# Shaping a minibinder for ribosomal protein L30e

The binder covers a mixed surface on 50S ribosomal protein L30e: a highly charged helix, a small nonpolar patch beside it, a short strand, and a loop whose backbone is open to hydrogen bonding.

Target sequence: MKLEEAVNKGKVIFGKREVERALRRGEVEEVIVAKNCPAELREEIESLAKDFKIKVREFPGDNEELGIKCKRQHLISIVAIVKGNED

Starting binder, 93 residues: DIMLTKKFNDNISLSVHLEKSVGKLHIIILINILKDGKTVTFETNMGVDDDDEDFIDLVKEVKIIIEHYLGKKIDFEKLKKVLKELVDELKAQ

The binder's fourth strand pairs with the backbone of target Leu75, while its first helix lies across target Lys16, Arg17, Pro38 and Leu41. All structures and outcomes here come from comparing computed predictions, not from measurement. Each round mutates the running best, and only mutations from favored rounds are carried forward.

## Round 1: L58Y/I64R

L58Y/I64R is strongly disfavored by the calculation. In the binder's first helix, Leu58 rests against target Arg17, and Ile64 against target Pro38, Glu40 and Leu41. The mutant cannot be placed reliably; added bulk or charge may be responsible.

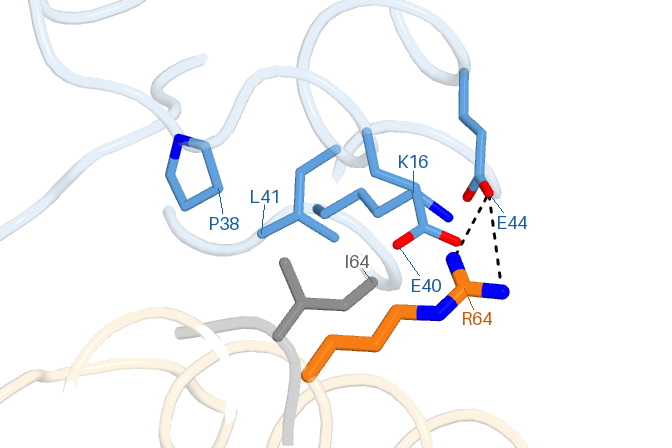
I64R near target Pro38, Glu40 and Leu41, with the old side chain gray, the new one orange and target residues blue. Dashes in these pictures mark polar contacts in a single prediction; the text goes by what most predictions agree on, which may be fewer bonds.

## Round 2: H68D

H68D is predicted to boost binding greatly and gives a new running best. Both side chains pack against target Pro38 from the first helix. Binder Glu61 gains a hydrogen bond to the backbone of target Arg17, but other contacts lapse, leaving so large a gain poorly explained.

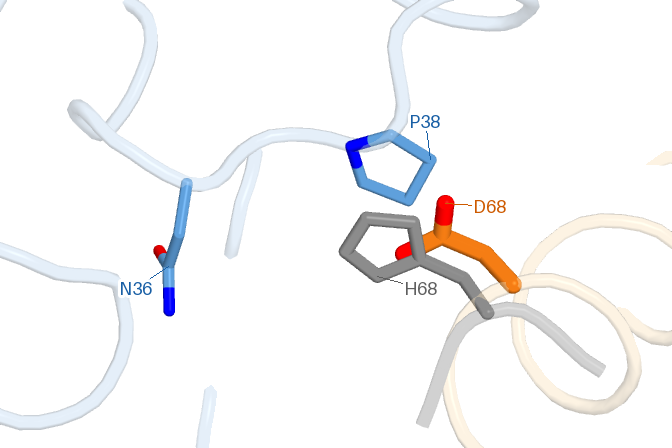
H68D beside target Asn36 and Pro38.

## Round 3: T44A

T44A sharply diminishes predicted binding. The fourth-strand threonine only grazes target Gly15, and alanine makes no lasting contact. Binder Asp54 also loses a salt bridge to target Arg21. Threonine's branched side chain suits strands, so its role may be structural.

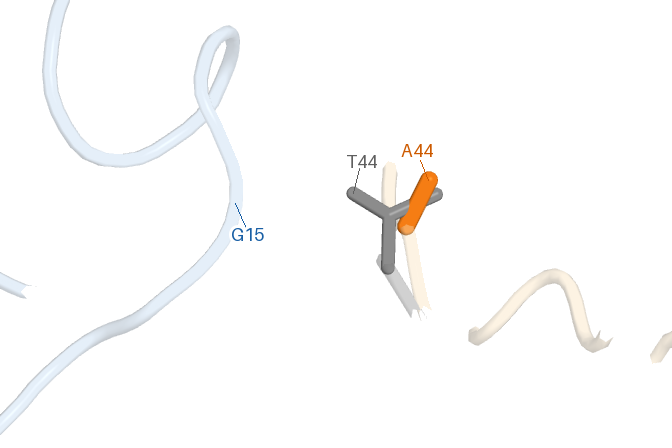
T44A beside target Gly15.

## Round 4: V22L/D57E

V22L/D57E leaves the prediction essentially unchanged. In a binder loop, leucine extends valine's light touch on target Gly10 to Val12 and Ile13. In the first helix, Glu57 lies against target Arg17 without the salt bridge that aspartate makes.

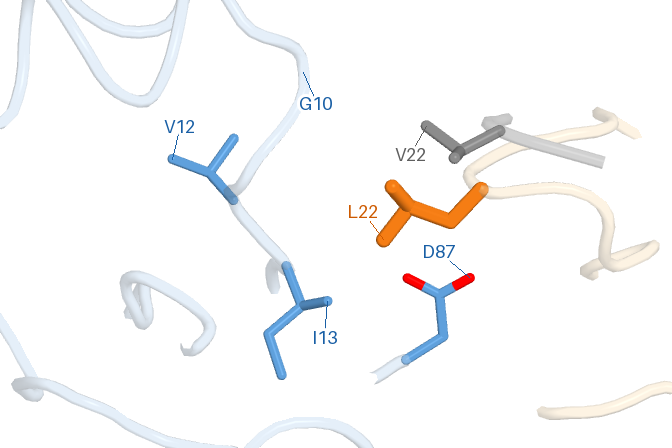
V22L near target Gly10, Val12 and Ile13.

## Round 5: E43A/E61K

The calculation heavily disfavors E43A/E61K, and no dependable arrangement of the complex emerges. Binder Glu43 forms a salt bridge with target Arg72, while binder Glu61 hydrogen-bonds to the backbone of target Lys16 and Arg17. Losing either carboxylate could account for the result.

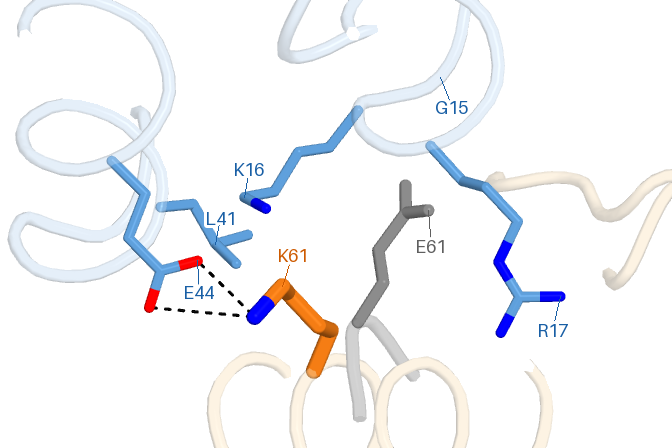
E61K near target Lys16, Arg17 and Leu41.

## Round 6: D57E

D57E alone is neutral in the calculation. The longer side chain again trades a salt bridge with target Arg17 for packing, suggesting that this particular charge pair is dispensable.

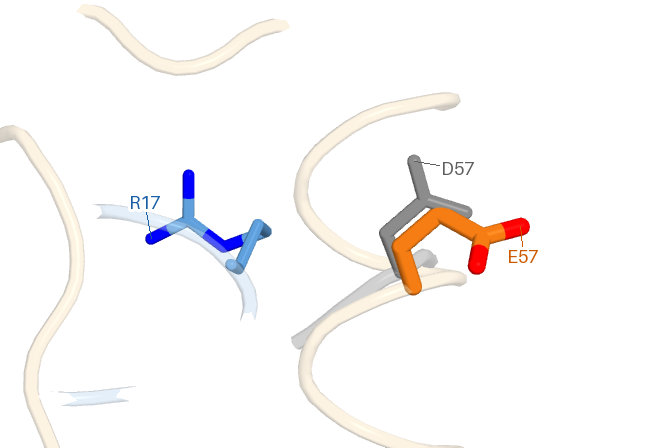
D57E beside target Arg17.

## Round 7: V22L/K24R

V22L/K24R is favored by the calculation, and both mutations join the running best. Binder Leu22 brushes target residues 10 to 13 and Val82. On the third strand, Lys24 faces the like charges of target Arg21 and Arg25, whereas arginine packs against Arg21 and forms a salt bridge with target Glu18. Binder Asp50 and Asp54 lose their bridges to target Arg21. Rounds 4 and 6 suggest that V22L adds little, pointing to K24R, though it is not tested alone.

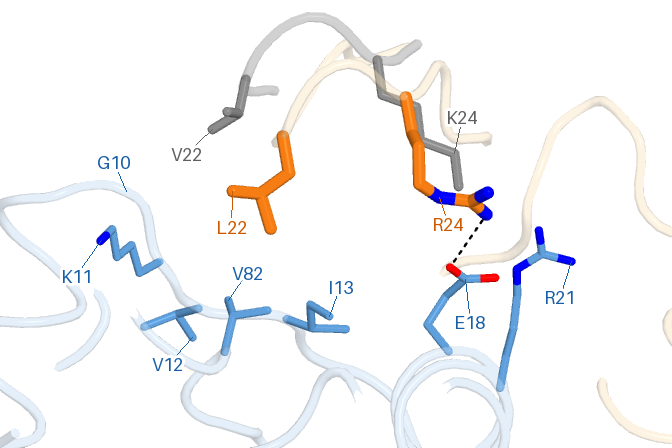
K24R and V22L with target Lys11, Val12, Glu18, Arg21 and Val82.

## Round 8: K80H

K80H makes no appreciable difference to predicted binding. Neither side chain, on the binder's second helix, keeps any contact with the target.

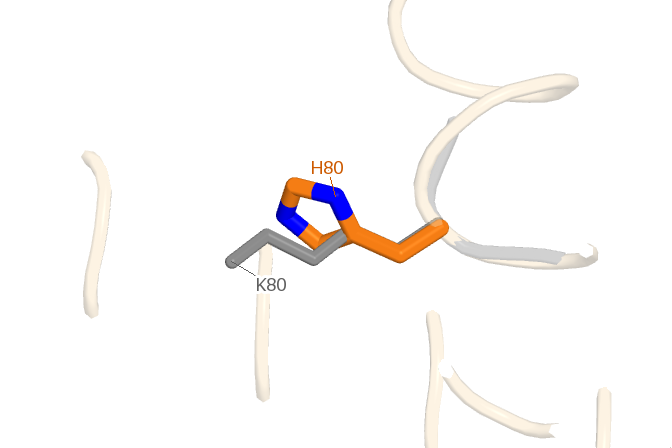
K80H, with no target residue near enough to draw.

## Round 9: F42H

With F42H, predicted binding holds level. Histidine on the fourth strand leans on target Leu75 as phenylalanine does, so this contact apparently tolerates a more polar ring.

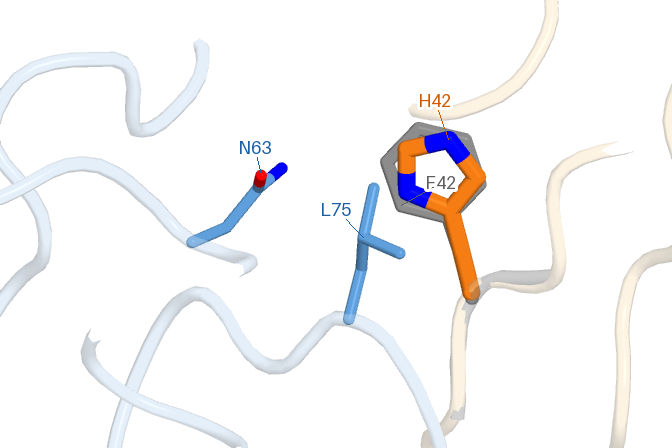
F42H near target Asn63 and Leu75.

## Round 10: D68L

D68L is predicted to diminish binding severely. Leucine still meets target Pro38, so packing there seems insufficient without the carboxylate. Farther off, binder Arg24 shifts from target Glu18 and Arg21 toward Arg25 and Glu27.

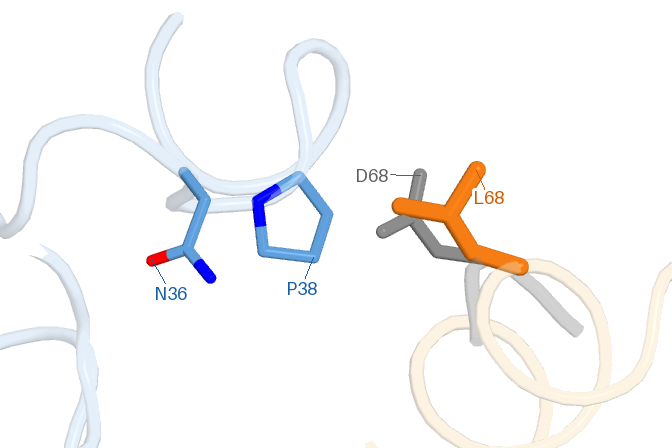
D68L beside target Asn36 and Pro38.

## Round 11: M46L

M46L is strongly disfavored in the prediction. The fourth-strand methionine just reaches target Glu18, and leucine loses that touch. So slight a contact hardly explains the drop; the branched leucine may fit the binder's own fold less well.

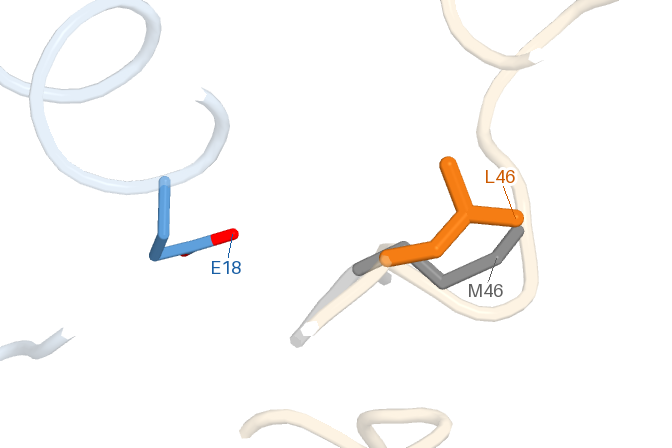
M46L beside target Glu18.

## Round 12: R24W

Predicted binding is greatly diminished by R24W. Tryptophan gives up arginine's salt bridge to target Glu18 and its packing against target Arg21, finding no stable partner instead. Binder His26 also leaves target Glu18. A bulky, neutral ring seems ill suited to this charged patch.

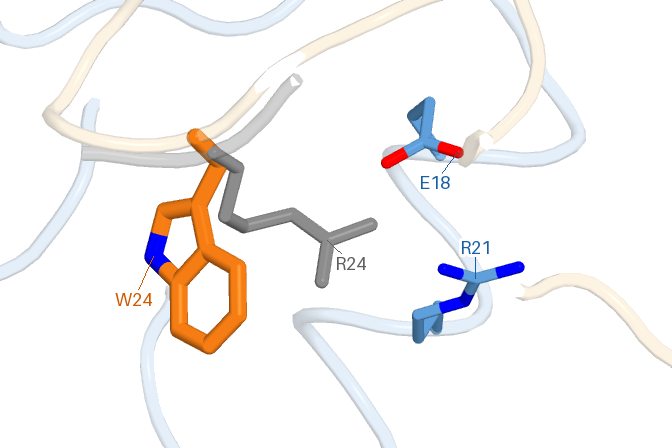
R24W near target Glu18 and Arg21.

## Round 13: D68H

D68H, which restores the starting residue, is disfavored by the calculation. Contact with target Pro38 persists, so, as in round 2, aspartate's advantage presumably lies in its charge or small size.

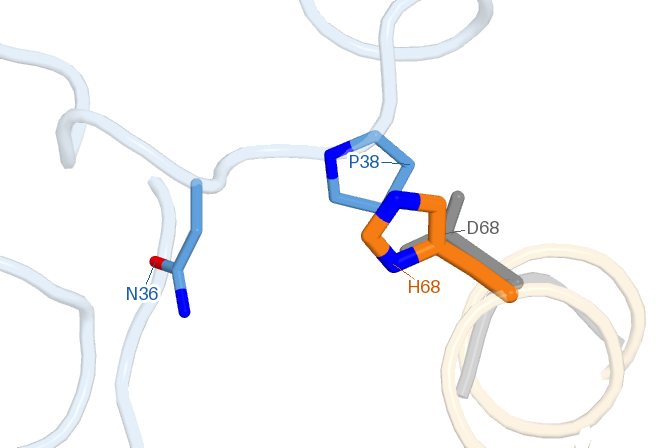
D68H beside target Asn36 and Pro38.

## Round 14: L22I/E61H

L22I/E61H is expected to diminish binding steeply. Binder Ile22 settles against target Lys11 and Val12. Binder His61 keeps glutamate's packing but loses its hydrogen bonds to the backbone of target Lys16 and Arg17, and binder Ile65 leaves target Leu41. The lost bonds are a plausible cause, though this round cannot separate the mutations.

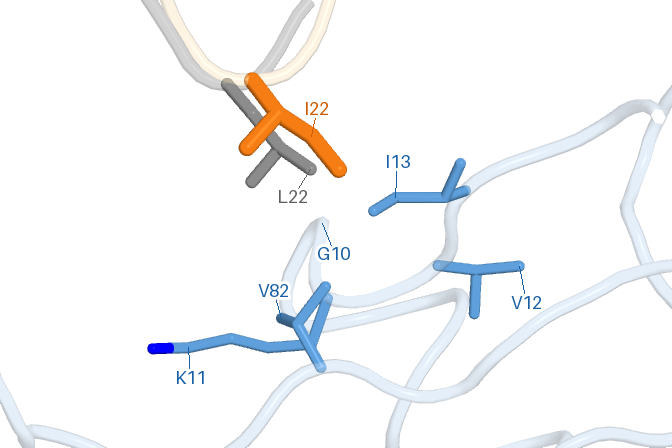
L22I near target Lys11, Val12 and Val82.

## Round 15: T41V/D68N

The calculation disfavors T41V/D68N. On the fourth strand, valine preserves threonine's packing against target His74 and its backbone bond with target Leu75. Binder Asn68 still meets target Pro38. The contacts offer no explanation; lost charge at position 68 would fit earlier rounds, but T41V may contribute.

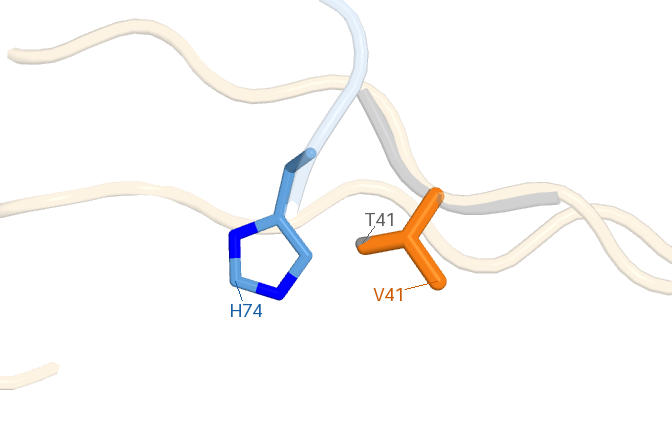
T41V beside target His74.

## Round 16: L58S/I64F

L58S/I64F diminishes modelled binding by a wide margin. Serine, like leucine here, only skims target Arg17, and phenylalanine keeps isoleucine's contacts with target Glu40 and Leu41. Binder Glu61 loses its hydrogen bond to the backbone of target Arg17, perhaps because the altered side chains reseat the helix.

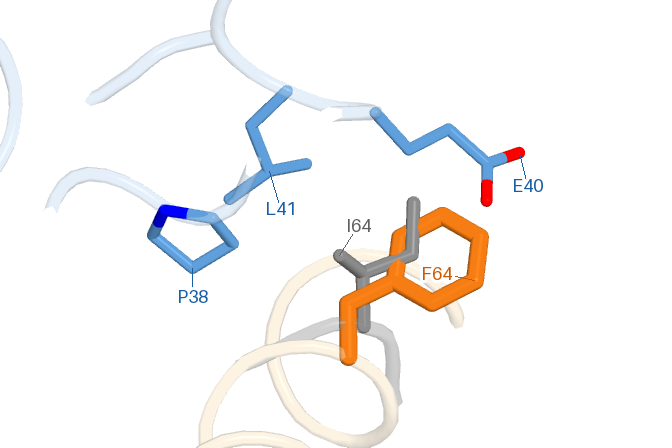
I64F near target Pro38, Glu40 and Leu41.

## Round 17: N45G

N45G is predicted to boost binding and enters the running best. The fourth-strand asparagine hydrogen-bonds to the backbone of target Phe14 and packs against Phe14 and Glu18; glycine makes only glancing contacts. Binder His26 now hydrogen-bonds to target Glu18, and binder Arg24 moves its salt bridge to target Glu27. Removing the side chain may relieve crowding, since the same rearrangement accompanies a loss in round 10 and is unlikely to be the whole explanation.

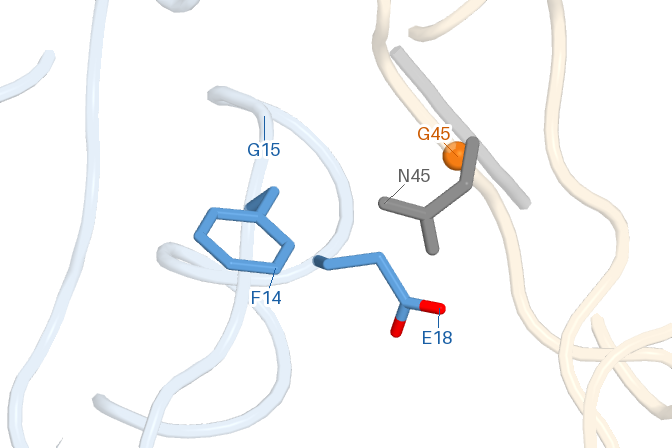
N45G near target Phe14, Gly15 and Glu18.

## Round 18: F42L

The calculation is indifferent to F42L. Leucine maintains the packing against target Leu75, which suggests that an aromatic ring is unnecessary.

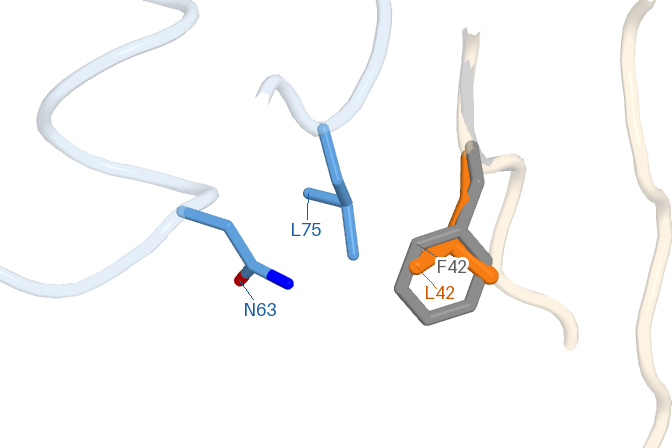
F42L near target Asn63 and Leu75.

## Round 19: E61H

E61H by itself is strongly disfavored by the calculation. Histidine hydrogen-bonds to target Lys16 and Glu44, but glutamate's bonds to the backbone of target Lys16 and Arg17 disappear. Those two residues begin a helix, where exposed backbone NH groups generally welcome a negative charge, and histidine is probably a poor substitute.

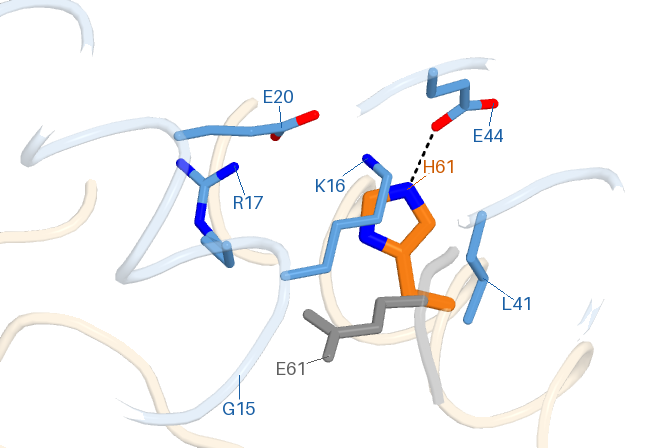
E61H near target Lys16, Arg17, Leu41 and Glu44.

## The final design: V22L/K24R/N45G/H68D

The best design is that of round 17, which is predicted to bind far better than the start and has a confidently modelled interface.

Final binder: DIMLTKKFNDNISLSVHLEKSLGRLHIIILINILKDGKTVTFETGMGVDDDDEDFIDLVKEVKIIIEDYLGKKIDFEKLKKVLKELVDELKAQ

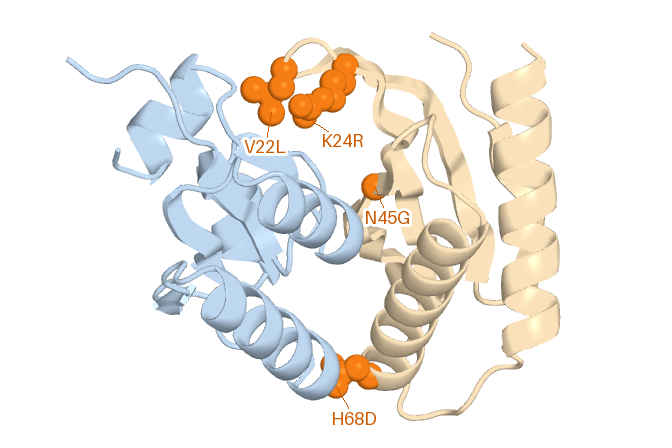
The final complex, with the target pale blue, the binder pale orange and the V22L/K24R/N45G/H68D sites as orange spheres.

## What L30e wants from a binder

The predictions favor a first helix with glutamate at binder position 61, facing the backbone of target Lys16 and Arg17, and aspartate at 68, beside target Pro38. Histidine at either position, or leucine at 68, is disfavored. Aliphatic side chains at binder positions 58, 64 and 65 cover target Arg17, Pro38 and Leu41; both attempts to replace 58 and 64 together fare badly.

Along the sheet, the favored design pairs binder Thr41 and Glu43 with the backbone of target Leu75 and offers acidic side chains to target Arg72. The calculation prefers glycine to asparagine at binder position 45, and arginine at 24, with leucine at 22, where it can reach a target glutamate. It argues against tryptophan at 24, alanine at 44 and leucine at 46, although binder Thr44 and Met46 scarcely meet the target. Binder positions 42, 57 and 80 tolerate the substitutions tried.